Side-chain replacements in a minibinder against a YadA family adhesin

The target was a YadA family autotransporter adhesin from Glaesserella parasuis.

Target sequence: SLGKDKQGNPVVNMNGARITNVGDGSAEGDIVNVRQLNKVVSSVNTGFNQLSRDIGRVDVNARAGIASAVAMANLPQISLPGKSAISVSNAQYRGQSAYAIGYSRISDNGKWLIRASVGSNTQRDTAIGGGVGFVW

Starting binder sequence: DSKEKEKKVFKKLLELAKDSKSIREFLEEMRKFLEENADEDDDDMEMAFALYDAFFKLAEINPSDSTLKAIERFLEIILDLLDED

Backbone model:
Amino acid sequence: SLGKDKQGNPVVNMNGARITNVGDGSAEGDIVNVRQLNKVVSSVNTGFNQLSRDIGRVDVNARAGIASAVAMANLPQISLPGKSAISVSNAQYRGQSAYAIGYSRISDNGKWLIRASVGSNTQRDTAIGGGVGFVW
Amino acid sequence: DSKEKEKKVFKKLLELAKDSKSIREFLEEMRKFLEENADEDDDDMEMAFALYDAFFKLAEINPSDSTLKAIERFLEIILDLLDED
């Protein structure tokens, strides 16, 4: 029935009746139908599924990066003053593997250390690093 | 001196890496370089051979050309650090 609320605004009370055969709304103020709602729900579900896959991909890549970092952190430093060393290492982290190569050299007076490293992992990413140290 | 000899080897390896179109080609050229110098009784050639083995293993886990680029950068960093004393 068509009536008014407490403020005098028009109100239609359907008394719980279903309204069928409703066309798609297009203008502001139009009624939306279940078909339109289903399209929105489907779009949201599609977006959610894509984000879920993206999160998984980020997680796997992060694990591989950590494996690379662990491999590079475990490169042995075998050196004497005036000598150079090549080292290799492996690491695994949560299903990802990495391999790293390091180079290091200590100066003739024993006070300077340089090192460089490169690592790679099962997600086919690479990492490169270098550093210097001084001892007094 | 040994530092200057090492720099010459690293410079040669960097040249090979920059001239190569793939990690496979680089490893092939590096192997040829090692074979051409195999008769040298030289610690620098032992270093180069150890690097070859290590680079080969690096390529096994990641055979893409990003490995070649990473090797280039690795060699560049070494040369830069050696130049700074």

All structures and binding effects described here came from calculation rather than experiment.

Trial 1. The first replacement was N62→M, in a binder loop where the asparagine hydrogen-bonded to the target's S120 and the backbone of R124. Predicted binding was weaker, so the starting sequence remained the working design. Methionine lay against target S120, R124, D125 and T126, but this wider contact apparently could not make up for the lost hydrogen bonds.

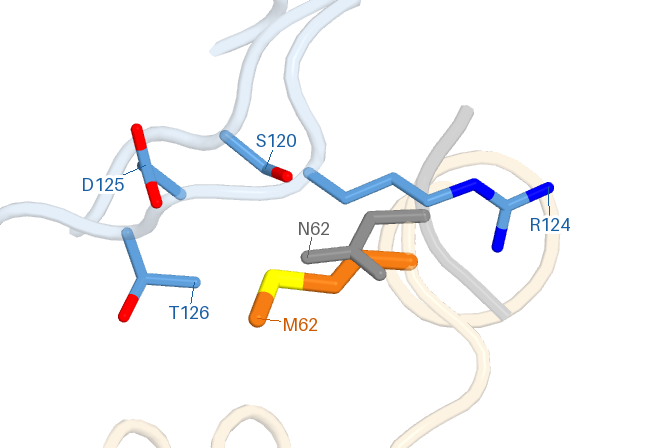
N62→M beside target S120, R124, D125 and T126, with the old side chain gray, the new one orange and target residues blue. The close-ups each come from a single predicted structure, whose polar contacts are dashed; the text goes by what most predictions agree on, which may be fewer bonds.

Trial 2. D85→N changed the binder's last residue, which had only grazed target W112. The replacement strengthened predicted binding and entered the working design. Asparagine rested against both W112 and I114, probably because a neutral amide is easier than a charged carboxylate to place beside nonpolar groups.

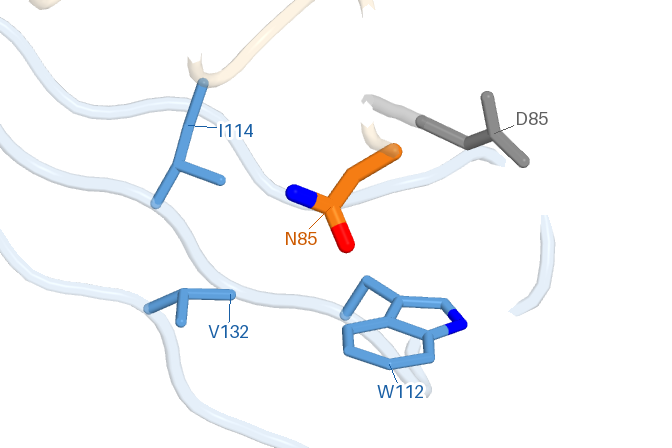
D85→N with target W112, I114 and V132.

Trial 3. F74→Y added a hydroxyl to a ring in binder helix 4 that contacted target I101, Y103, A116, S117 and V118. Predicted binding weakened. Tyrosine hydrogen-bonded to the backbone of Y103 and A116 but lost the packing against Y103. Burying a polar group here may have cost more than those bonds returned.

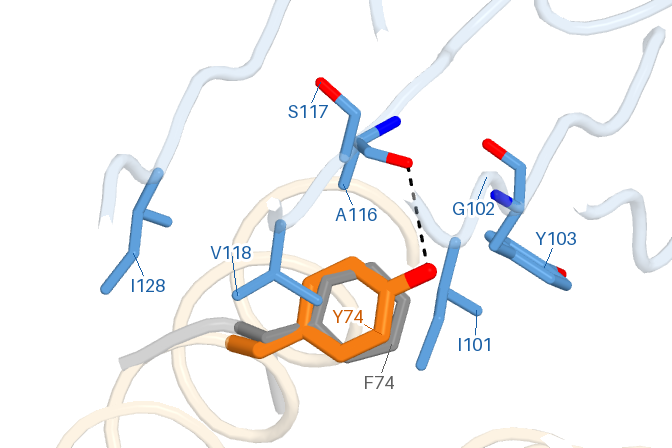
F74→Y among target I101, Y103, A116, S117 and V118.

Trial 4. L58→R replaced a leucine in binder helix 3 that sat against target I101, V118 and S120. Predicted binding was far weaker. The variant could not be placed reliably on the target, plausibly because arginine brought a charge into a largely nonpolar patch.

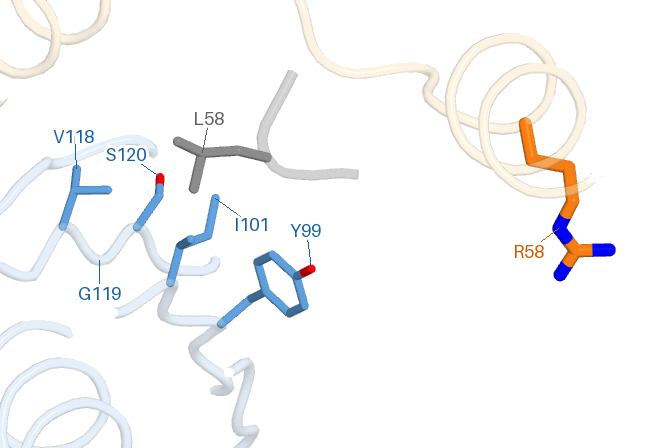
L58→R, overlaid on the earlier design's pose, near target I101, V118 and S120.

Trial 5. Also in helix 3, L51→F exchanged the leucine touching target I86 for an aromatic residue. The result was much weaker predicted binding. No dependable arrangement of the complex emerged, so contacts offered no explanation, although the rigid ring may have been too bulky.

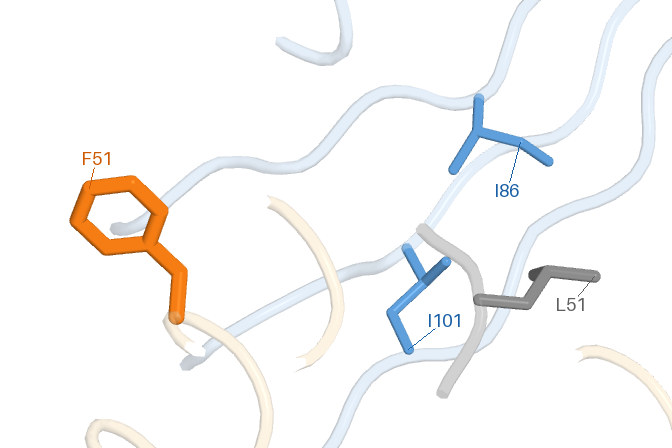
L51→F, superimposed on the earlier design's pose, with target I86 and I101.

Trial 6. A54→L in helix 3 was combined with R73→V in helix 4. The alanine had touched target I101, and the arginine target I128. Together they left predicted binding far weaker. L54 reached V88 as well as I101, and V73 still met I128, but binder L58 lost target S120 and binder I61 lost target N121. The larger leucine may have displaced helix 3, though neither replacement was tested alone.

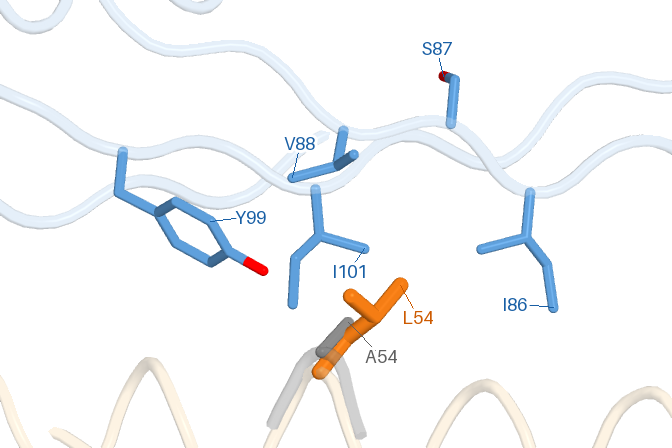
A54→L near target I86, V88, Y99 and I101.

Trial 7. I61→Y enlarged a helix 3 residue lying against target Y99, S120 and N121. Predicted binding was about the same, and I61 was retained. Tyrosine kept those partners and added S97 and A98, while binder L58 gained target G119. The site seemed to have room for a ring without rewarding it.

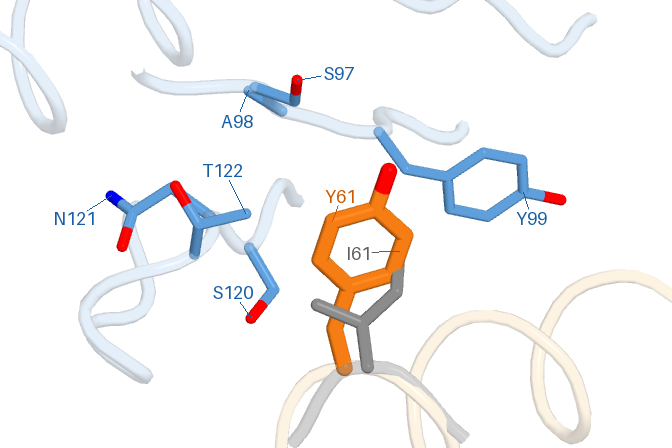
I61→Y beside target S97, A98, Y99, S120 and N121.

Trial 8. L81→V shortened a helix 4 side chain in contact with target I114. This gave weaker predicted binding. Valine touched I114 and V132, but binder N85 lost its contact with I114. That loss, or valine's poorer suitability for a helix, may have been responsible.

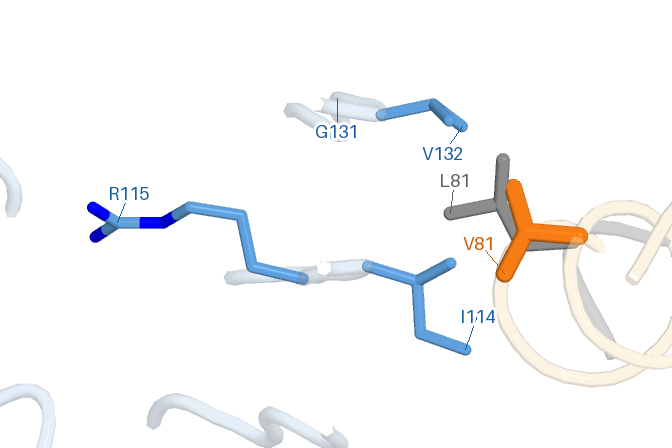
L81→V with target I114 and V132.

Trial 9. F74→M put a flexible chain in place of the ring that met target I101, Y103 and A116 through V118. Predicted binding became weaker. Methionine kept the other partners but missed Y103, and binder I61 lost target S120. Considered alongside the tyrosine result, this suggested that the site favored a flat, wholly nonpolar side chain.

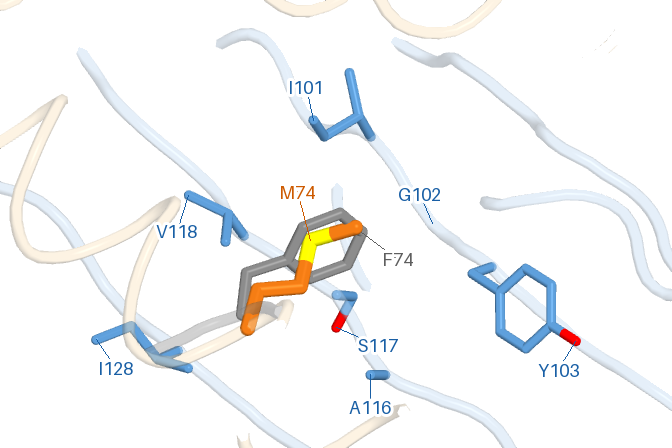
F74→M among target I101, Y103, A116, S117 and V118.

Trial 10. E6→A in helix 1 was paired with K57→R in helix 3. The glutamate had hydrogen-bonded to target S84 and Y103 and formed a salt bridge with R105, while the lysine lay along target Y99. The pair weakened predicted binding. A6 made no lasting target contact, whereas R57 still met Y99. Elsewhere, binder M47 gained target Y103 and binder I61 lost target N121. Removal of the glutamate's polar network was a likely cause, but its effect was not isolated.

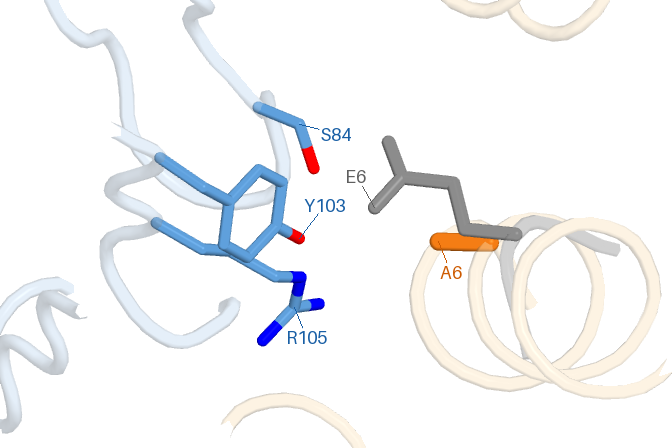
E6→A near target S84, Y103 and R105.

Trial 11. T67→I replaced a helix 4 threonine that just brushed target T126. Predicted binding was stronger, and the working design took on I67. Isoleucine itself only skimmed S120 and T126, but binder I61 gave up target Y99 for S97, A98 and T122. The benefit may therefore have been indirect, arising from a shift in how the neighboring helix sat.

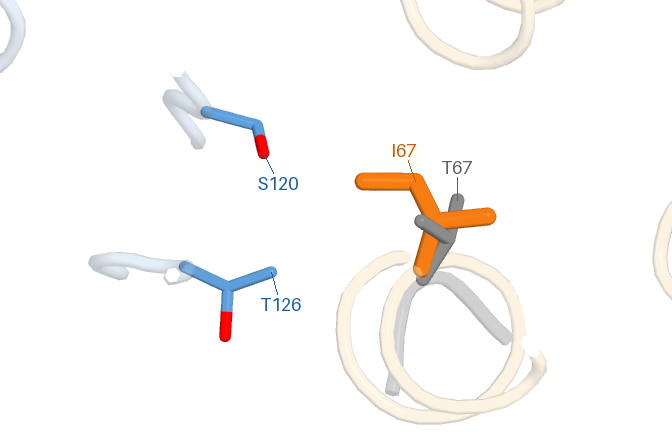
T67→I with target S120 and T126.

Trial 12. F74→M was tried again, now with I67 present and the phenylalanine still contacting target I101, Y103 and A116 through V118. Once more, predicted binding was weaker. Methionine lost both I101 and Y103, although binder I78 gained target A116. The ring appeared to bridge adjacent target strands better than the narrower chain could.

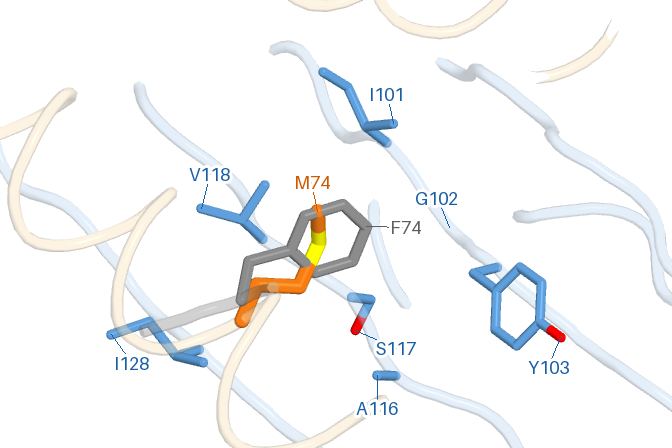
F74→M in the I67 design, with target I101, Y103, A116, S117 and V118.

Trial 13. I67→A and I77→L were made together in helix 4. I67 had lightly touched target S120 and T126, and I77 had made only glancing contact with target A116, I128 and G130. Stronger predicted binding followed, and both joined the working design. L77 settled against A116, A67 grazed T126, and binder S66 gained a hydrogen bond to the backbone of target R124. Binder L58 and A70 lost target V118 and I128, respectively. Both new residues favor helices and may have seated this one better, but their contributions could not be separated.

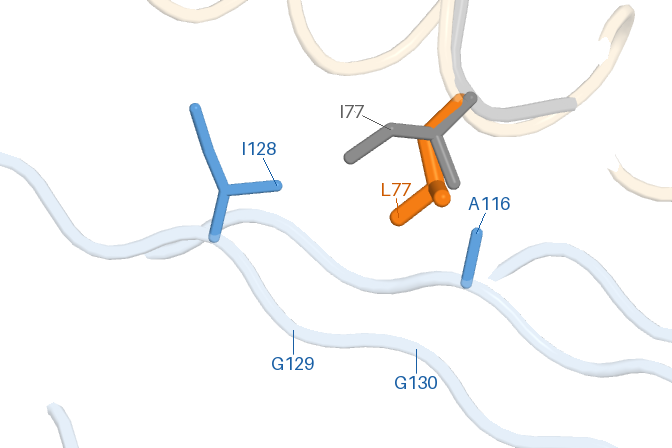
I77→L beside target A116, I128, G129 and G130.

Trial 14. L58→M altered a leucine that now contacted target Y99, I101 and S120. Predicted binding was essentially unchanged, so leucine stayed. Methionine extended the contact to V118 and G119, while binder I61 lost target S120. Unlike arginine, methionine preserved the site's nonpolar character, which probably explained why it was tolerated.

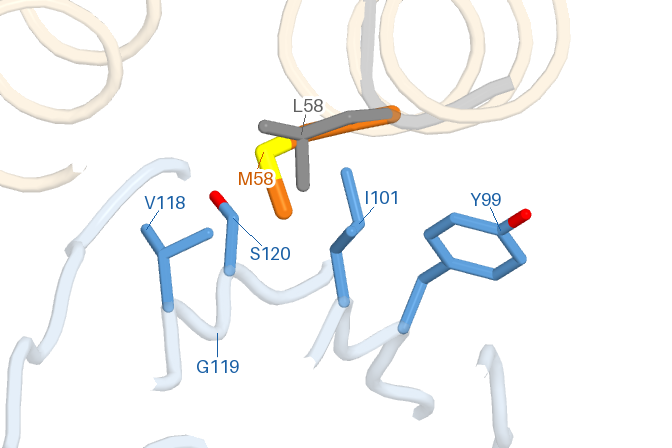
L58→M among target Y99, I101, V118, G119 and S120.

Trial 15. L27→I changed a helix 2 residue that had no persistent contact with the target. There was little difference in predicted binding, and the replacement was not kept. Isoleucine also stayed clear of the target, as might be expected of so conservative a change. Binder A50 gained target I86, and binder I61 lost target S120.

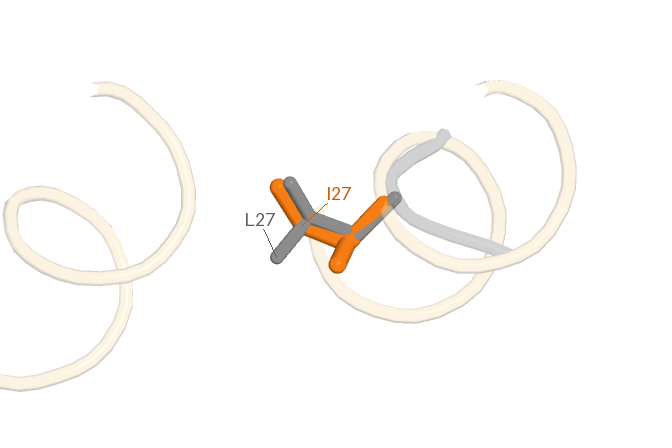
L27→I, with no target residue near enough to be drawn.

Trial 16. I78→Y and L82→K replaced helix 4 residues that rested on target Y103 and I114, respectively. Predicted binding weakened greatly, and the position of the binder became uncertain. A bulky ring at 78 or a charge beside target I114 could each have disrupted the nonpolar packing, but the trial did not distinguish between them.

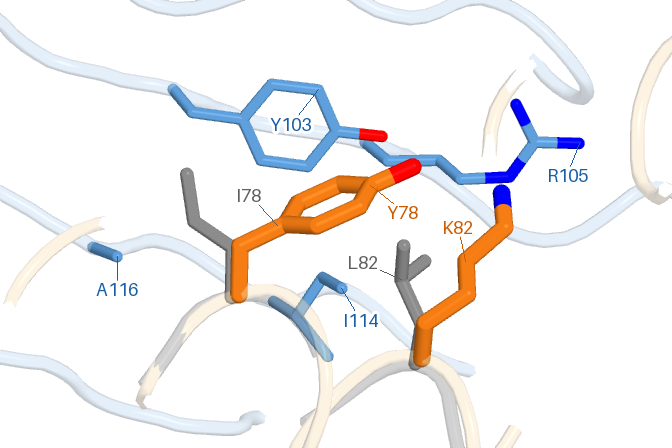
I78→Y and L82→K with target Y103, R105, I114 and A116.

Trial 17. K57→G removed the helix 3 side chain that lay along target Y99. Predicted binding stayed about level, and lysine was retained. Glycine scarcely reached Y99, but the backbone of binder A54 gained a hydrogen bond to that residue and binder I61 regained contact with it. These neighbors may have compensated for the missing side chain.

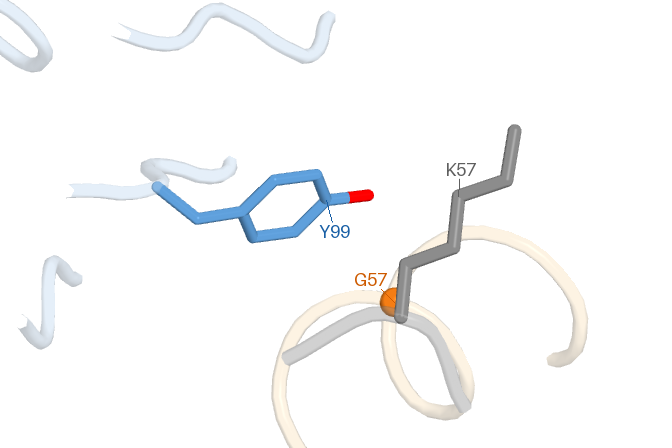
K57→G beside target Y99.

The best design overall was the one reached in trial 13, which differed from the start by T67→A, I77→L and D85→N. Its predicted binding was far stronger than that of the starting design, and its interface was modelled with confidence.

Final binder sequence: DSKEKEKKVFKKLLELAKDSKSIREFLEEMRKFLEENADEDDDDMEMAFALYDAFFKLAEINPSDSALKAIERFLELILDLLDEN

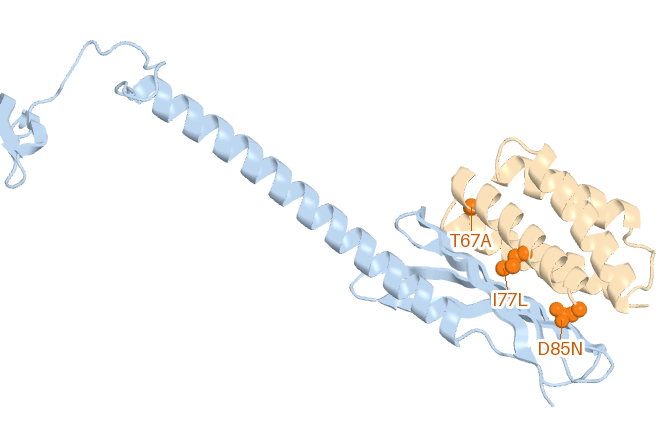
The final complex, with the target pale blue, the binder pale orange and side chains that differ from the start shown as orange spheres.

The predictions favored a binder that laid closely fitted nonpolar side chains from helices 3 and 4 across the target's strands. They favored leucine at binder position 51 against target I86, leucine or methionine at 58 against I101, phenylalanine at 74 over I101 and A116 through V118, and leucine at 81 against I114. Leucine at 77, facing A116, was favored in combination with alanine at 67. Positions 57 and 61 were more forgiving.

Around this core, the predictions favored asparagine at binder position 62 to hydrogen-bond with target S120 and R124, and neutral asparagine at 85 beside W112 and I114. Glutamate at 6, engaging S84, Y103 and R105, also seemed worth keeping, although the evidence came from a paired replacement. The changes to avoid were arginine at 58, phenylalanine at 51, tyrosine or methionine at 74, methionine at 62 and valine at 81, along with the pairs A54→L with R73→V and I78→Y with L82→K. Touching more target residues did not by itself strengthen predicted binding.